# Mutations in a minibinder against ribosomal protein uL29

A phenylalanine on a target helix, a turn away from a second phenylalanine and surrounded by leucine, glutamate and arginine side chains, marks the site considered here. The target is the bacterial large ribosomal subunit protein uL29, and the binder is an 88-residue helical miniprotein. All structures and effects below are computed predictions, plausible but not checked by experiment.

Target sequence: MKASELREQGAEELVSRLEELEEESFNLRFQHSLGQLSSPLKLRDVRRDIARVRTLLQENNAAVAEAGQEN

Starting binder sequence: SENELSEEEEAEVERILRKNRRRLTRVAEKLGADPALVDKFLRLLRKALLNKENLKEFKALVEEEGSVEKVVENMFKIHIPDEIEQAQ

A model of the two together, with the target as the first chain:
């Protein structure tokens, strides 16, 4: 998913998205621990998306905190 | 259907999670990780084990390794570095 599409989403949507990605990341690593073949490219892409969503959440939280405190 | 756990299997999963919480908390402290990561890991592990195929494979690994605690601890140690990085 493009960063521009993620940027359009609100905080609740981003939190939900992060939870889904973290579950997917966990499941891929869980299957690897069981000796099952998992997709290394898929895990890399999921980690990248997690980082993007976390960055957008930090930007969103900073904007909300600043508005609530300064006004 | 075939992936839905029985009540006995669900109780087994809950016992696995309950028995390992204290051990994993000590592991997290040793690694300098936030103890809240234990709760997050166990929540995700629960979702994974509440699948019949996954539970079957997990139990097969436990049989091979000889200890539920060793298997769970190793999985936790493999996943902690990513959770610390992601929390940054």
């Amino acid at each position: 998913m493009k960063a521009s599409e993620l940027r359009e989403q609100g905080a609740e949507e981003l939190v939900s998205r992060l939870e889904e990605l973290e579950e997917e990341s966990f499941n891929l690593r869980f299957q690897h621990s069981l000796g099952q073949l998992s997709s290394p490219l898929k895990l890399r892409d999921v980690r990248r998306d997690i980082a993007r969503v976390r960055t957008l959440l930090q930007e969103n939280n900073a904007a909300v905190a600043e508005a609530g405190q300064e006004n | 259907s075939e992936n839905e756990l029985s009540e006995e299997e669900e109780a087994e999963v809950e016992r696995i999670l309950r028995k390992n919480r204290r051990r994993l908390t000590r592991v997290a402290e040793k690694l300098g990780a936030d103890p809240a990561l234990v709760d997050k890991f166990l929540r995700l592990l629960r979702k994974a084990l509440l699948n019949k195929e996954n539970l079957k494979e997990f139990k097969a690994l436990v049989e091979e390794e000889g200890s539920v605690e060793k298997v769970v601890e190793n999985m936790f140690k493999i996943h902690i570095p990513d959770e610390i990085e992601q929390a940054q």

At the start, binder helix 2 lies against target Phe26 and Phe30, helix 3 meets target Phe30 and Leu34, and helix 4 reaches target Arg29, Arg47 and Arg54. Each mutant is made from the best binder so far, called the parent sequence, and is compared with it.

(1) F58V leaves predicted binding essentially unchanged. Binder Phe58, in helix 3, rests against target Phe30, and valine keeps that contact, while binder His79 gains one with target Phe26. A full aromatic ring therefore seems unnecessary at position 58. The mutation is not carried forward.

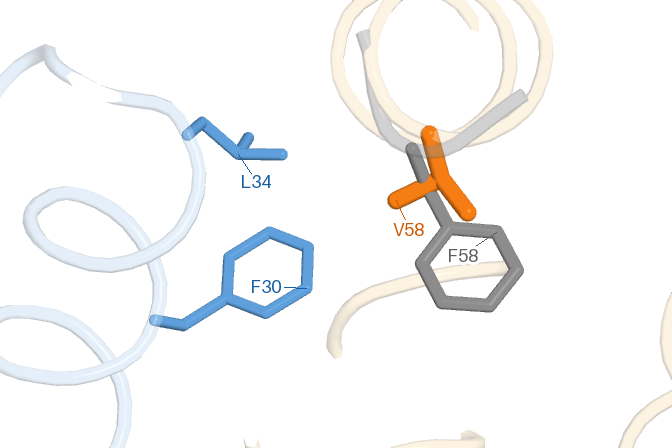
F58V beside target Phe30 and Leu34, with the old side chain in gray, the new one in orange and target residues in blue. Each close-up shows one of several predicted models, with close polar atoms joined by dashes; the discussion ignores those that don't recur across predictions.

(2) L61W is predicted to impair binding. Binder Leu61, in helix 3, makes a nonpolar contact with target Leu34, whereas the tryptophan mutant cannot be placed reliably on the target. The indole may be too bulky for a spot that suits leucine, although there is no dependable geometry to confirm this. Leu61 stays.

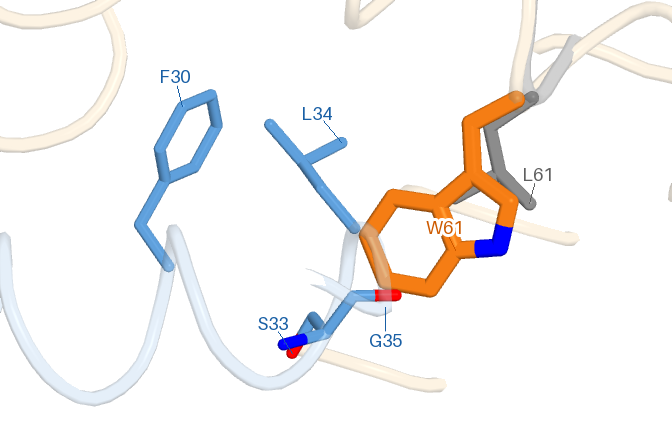
L61W overlaid on the parent's pose, with target Phe30, Ser33, Leu34 and Gly35.

(3) L45F comes out level with the parent sequence in the prediction. Either side chain reaches from binder helix 2 to target Phe26 and Phe30, and binder His79 again picks up target Phe26. The ring apparently does much the same job as leucine, which is retained.

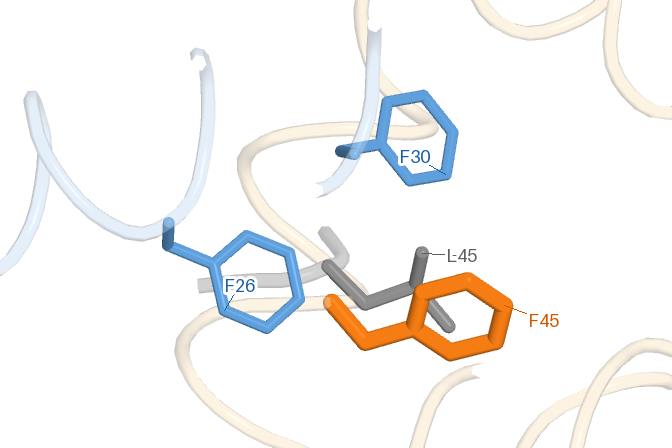
L45F with target Phe26 and Phe30.

(4) E57W/M75E comes out behind in the prediction and is discarded. In the parent sequence, Glu57 of helix 3 only grazes target Leu34 and Gln36, while Met75 of helix 4 sits against target Phe30 and Ser33. The mutant has no well-defined placement. A carboxylate in place of methionine beside an aromatic ring is a plausible cost, but its effect cannot be separated from that of the tryptophan.

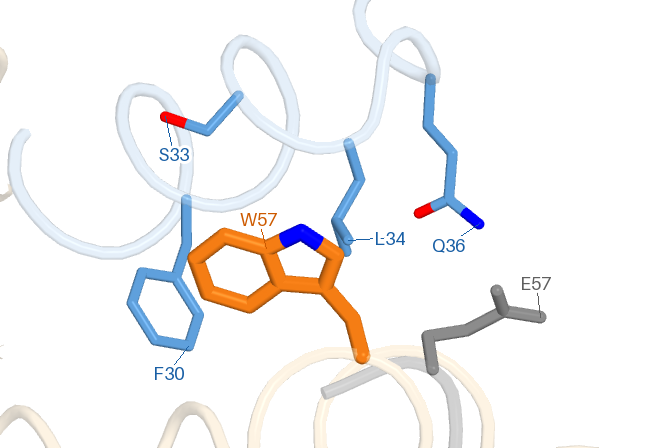
E57W with target Phe30, Ser33, Leu34 and Gln36.

(5) L45K is predicted to impair binding. Binder Leu45 covers target Phe26 and Phe30, and with lysine there the model no longer settles on an arrangement. Since phenylalanine is tolerated at this position, the likely problem is burial of a charge against the target's rings. The parent sequence stands.

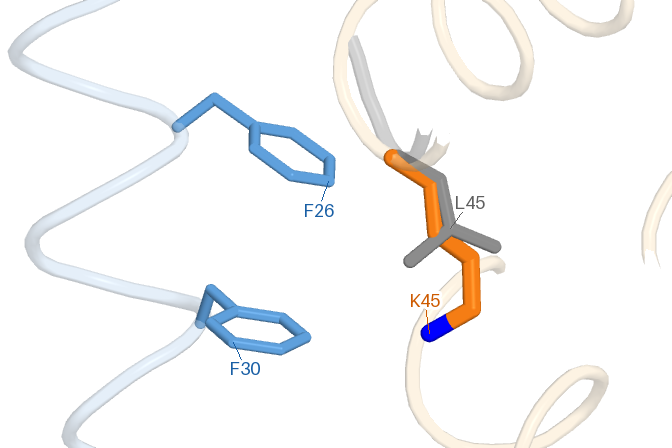
L45K overlaid on the parent's pose, with target Phe26 and Phe30.

(6) A87T makes no appreciable difference to the prediction and is not adopted. At the end of binder helix 4, alanine and threonine alike only brush target Arg54, so the added hydroxyl and methyl groups probably have little to engage.

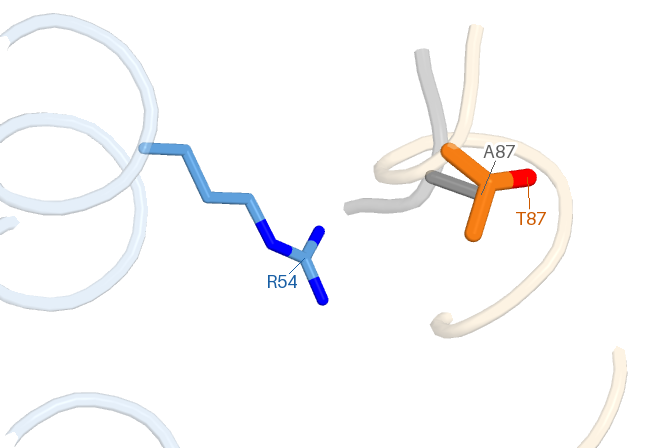
A87T with target Arg54.

(7) With A48F, predicted binding stays about the same. Binder Ala48, in helix 2, touches only target Phe30, while phenylalanine also reaches target Phe26 and Asn27. Binder Leu44 gains contact with target Glu22, and binder Met75 with target Phe26, but binder Leu45, Leu49 and Asn54 all lose target Phe30. The gains and losses may cancel, and the parent sequence is kept.

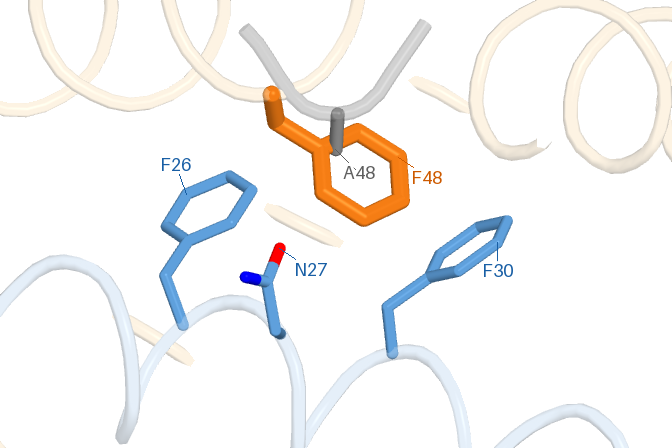
A48F with target Phe26, Asn27 and Phe30.

(8) A48L/H79F is predicted to improve binding and becomes the parent sequence. Binder Leu48 spans target Phe26, Asn27 and Phe30, where alanine meets only the last. In helix 4, position 79 trades a hydrogen bond to target Arg29 for packing against target Phe26. Binder Glu57 now lies on target Phe30 and Leu34, and binder Leu44 on target Glu22, while binder Leu45 and Leu49 lose target Phe30 and binder Met75 loses target Ser33. Fuller nonpolar enclosure of target Phe26 is a reasonable explanation, but neither mutation is tested alone, so the gain belongs to the pair.

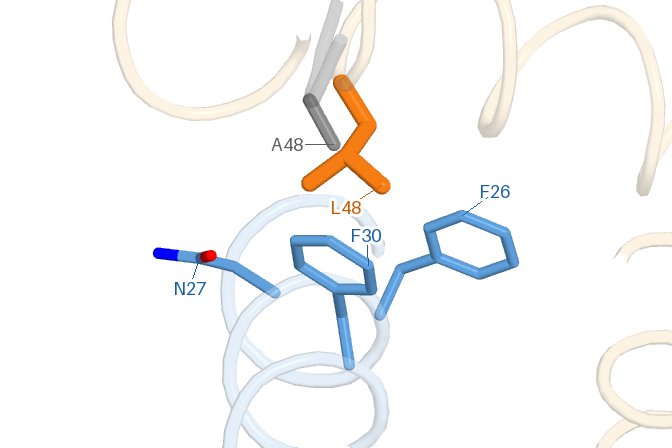
A48L with target Phe26, Asn27 and Phe30.

(9) M75V falls behind the new parent sequence in the prediction. Binder Met75 contacts target Phe26 and Phe30, and the valine mutant's position on the target is uncertain. A short, branched side chain probably lacks methionine's reach, and it is also less favorable in a helix. Met75 is kept.

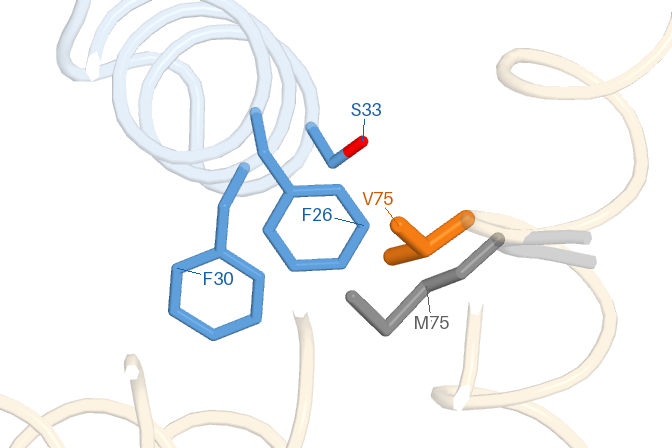
M75V with target Phe26, Phe30 and Ser33.

(10) E57N comes out ahead in the prediction and is carried forward. Like glutamate, asparagine at this helix 3 position lies against target Phe30 and Leu34, and the neighboring binder Phe58 regains contact with target Phe30. A shorter, neutral side chain may be easier to accommodate beside these nonpolar residues than a carboxylate, which is costly to strip of water.

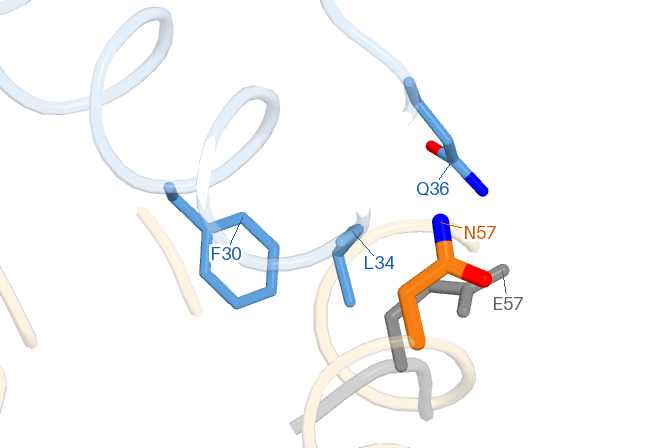
E57N with target Phe30, Leu34 and Gln36.

(11) L61K is predicted to impair binding and is set aside. Lysine preserves the leucine's contact with target Leu34 and adds a hydrogen bond to the backbone of target Ser33, while binder Gln86 loses one to the backbone of target Arg47. Together with the tryptophan result, this suggests that position 61 prefers a moderately sized nonpolar side chain, even when an alternative offers an extra polar contact.

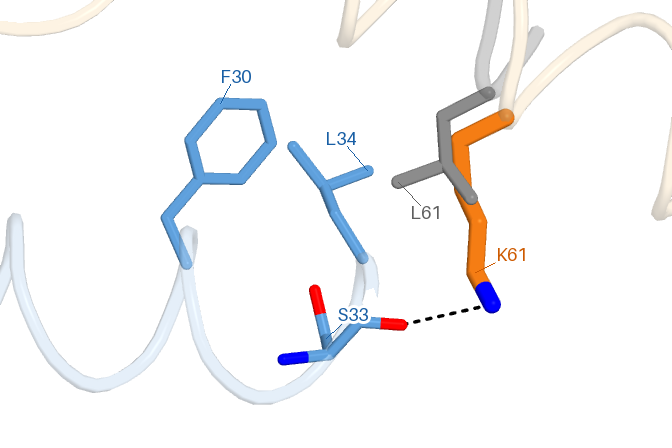
L61K with target Phe30, Ser33 and Leu34.

(12) L61K/D82S comes out behind in the prediction. Binder Lys61 still touches target Leu34. In helix 4, Asp82 forms salt bridges with target Arg29 and Arg47, whereas serine only packs against and hydrogen-bonds to Arg29. Binder Met75 gains target Phe30, and binder Gln86 again loses its bond to the target Arg47 backbone. Losing the salt bridges may be costly, but L61K is unfavorable by itself, so the serine's share is unclear. Neither mutation is kept.

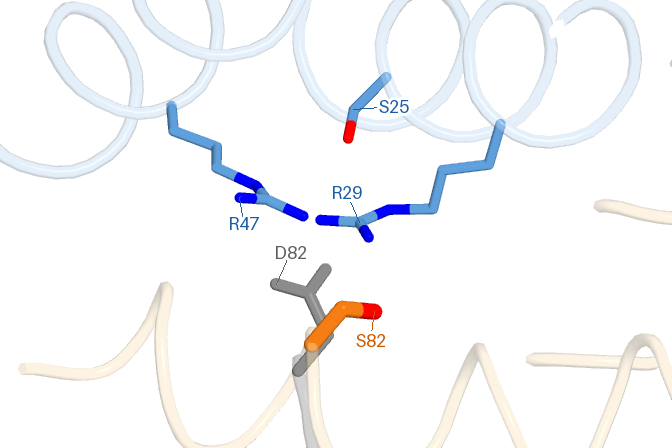
D82S with target Ser25, Arg29 and Arg47.

(13) P81R is predicted to improve binding and joins the parent sequence. Binder Pro81 has no consistent contact with the target, and arginine brings a positive charge near target Arg29, which would ordinarily repel it. Binder Asp82 gains packing against target Arg47, while binder Gln86 loses a backbone hydrogen bond with target Arg54. These contacts do not readily explain the result. One possibility is that removing a proline makes helix 4 more regular next to Asp82.

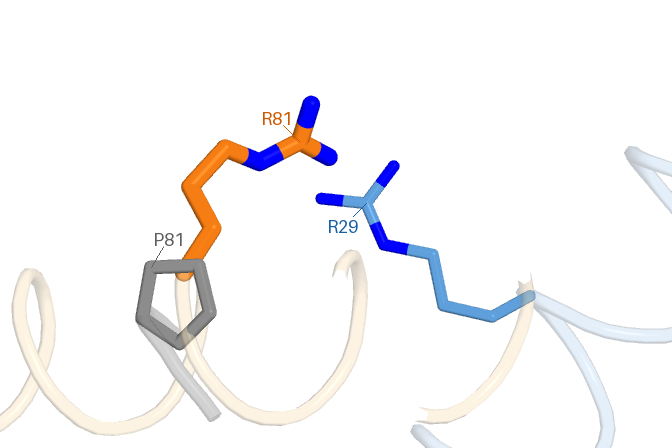
P81R with target Arg29.

(14) With E83K, the binder comes out behind in the prediction. Glu83, in binder helix 4, lies near the like charge of target Glu22 but forms a salt bridge with target Arg54. Lysine pairs with Glu22 instead, and binder Gln86 loses its packing against target Arg47. The link to Arg54 may be the more useful one, perhaps because binder Lys40 can already pair with target Glu22. Glu83 remains.

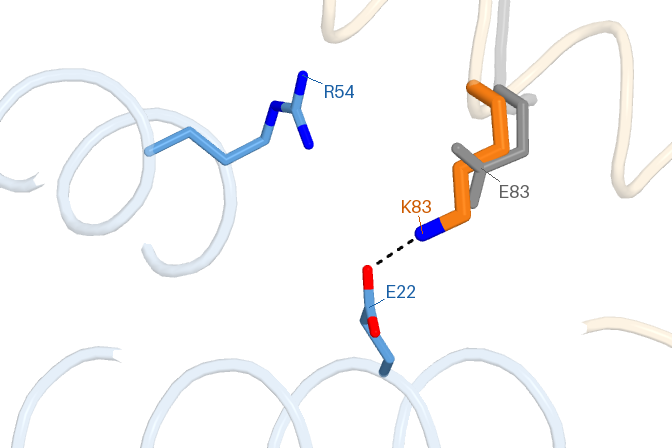
E83K with target Glu22 and Arg54.

(15) L48N is predicted to impair binding. Asparagine still touches target Phe26 and Phe30, and it replaces the leucine's packing against target Asn27 with a hydrogen bond. Binder Asn54 gains a hydrogen bond to target Gln31, and binder Met75 shifts from target Phe26 to Phe30. The new polar contacts apparently fail to repay the loss of hydrocarbon surface between the rings, and Leu48 is retained.

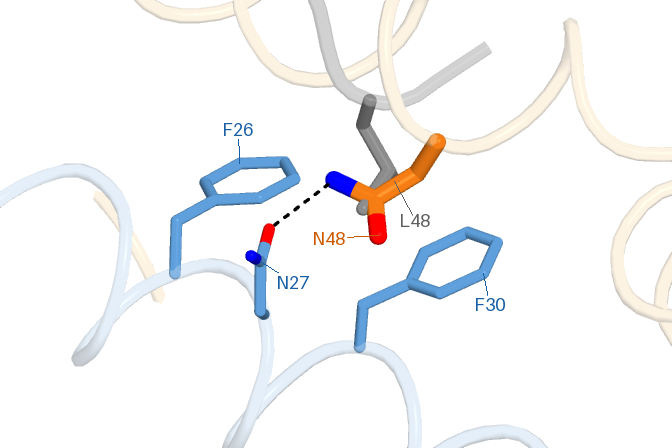
L48N with target Phe26, Asn27 and Phe30.

(16) Q86Y is about neutral in the prediction. Near the end of binder helix 4, glutamine rests on target Arg47 and Ile50. Tyrosine keeps these contacts and extends to target Arg54, but binder Asp82 loses its packing against target Arg47. The exchange appears even, and the parent sequence is unchanged.

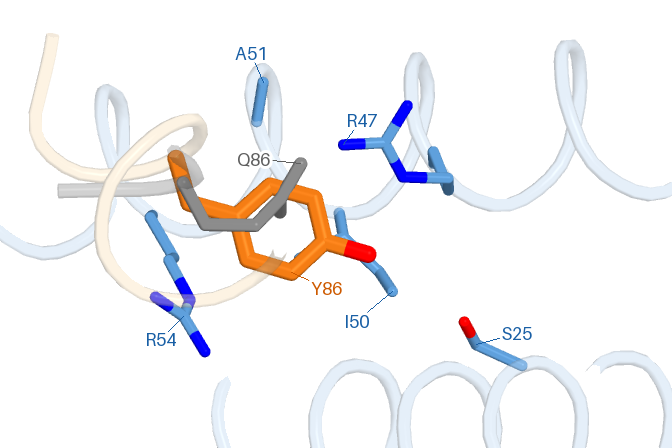
Q86Y with target Ser25, Arg47, Ile50, Ala51 and Arg54.

(17) L48V/D82S comes out far behind in the prediction and is discarded. Valine, like leucine, touches target Phe26, Asn27 and Phe30, while serine replaces the aspartate's salt bridges to target Arg29 and Arg47 with hydrogen bonds. Binder Asn57 loses target Phe30, and binder Ile78 and Arg81 no longer lie close to target Arg29. Shallower packing and lost charge pairing may loosen both parts of the interface at once, although neither mutation is isolated.

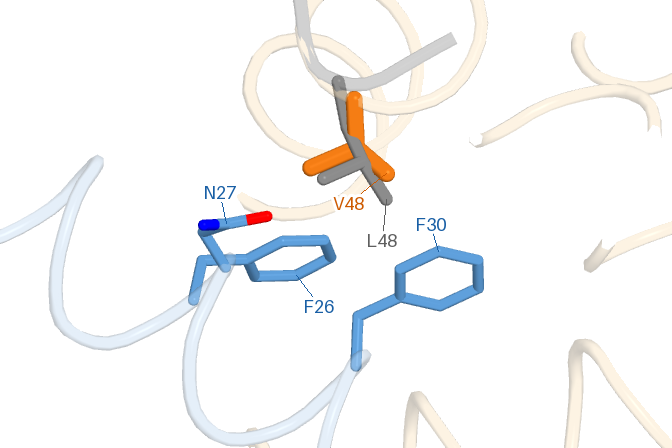
L48V with target Phe26, Asn27 and Phe30.

The best design is mutant 13, which carries A48L/E57N/H79F/P81R and comes out far ahead of the starting binder in the prediction. Its interface is modelled with confidence.

Final binder sequence: SENELSEEEEAEVERILRKNRRRLTRVAEKLGADPALVDKFLRLLRKLLLNKENLKNFKALVEEEGSVEKVVENMFKIFIRDEIEQAQ

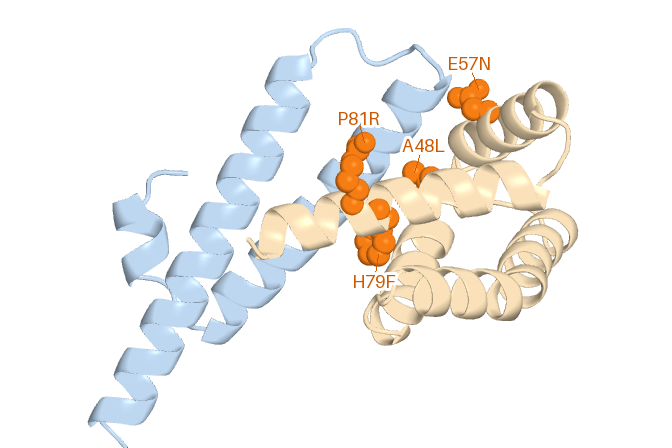
The final complex, with the target in pale blue, the binder in pale orange and side chains that differ from the start as orange spheres.

The predictions favor a binder that covers target Phe26, Phe30 and Leu34 with uncharged, mostly nonpolar side chains. Binder Phe41, Leu44, Leu45, Met75 and Phe79 surround target Phe26, binder Asn54, Asn57 and Phe58 meet target Phe30, and binder Leu48 spans both rings. Among the side chains tried, the binder does best with leucine at 48 together with phenylalanine at 79, neutral asparagine at 57, the long methionine at 75, and leucine at 61 against target Leu34. Positions 45 and 58 each tolerate another nonpolar residue in the starting design.

Around this patch, the modelled interface relies on complementary charges. Binder Lys40 and Lys47 pair with target Glu22 and Glu23, and binder Asp82, Glu83 and Glu85 engage the target's Arg29, Arg47 and Arg54 from helix 4, where arginine is preferred to proline at 81. The changes tried at binder positions 86 and 87 offer little. The predictions argue against lysine at 45 or 61, tryptophan at 61, a short branched residue at 75 and charge reversal at 83, and, less directly, against removing the acid at 82. They also disfavor giving up a leucine at 48 or 61 for a polar residue, even one that gains a hydrogen bond.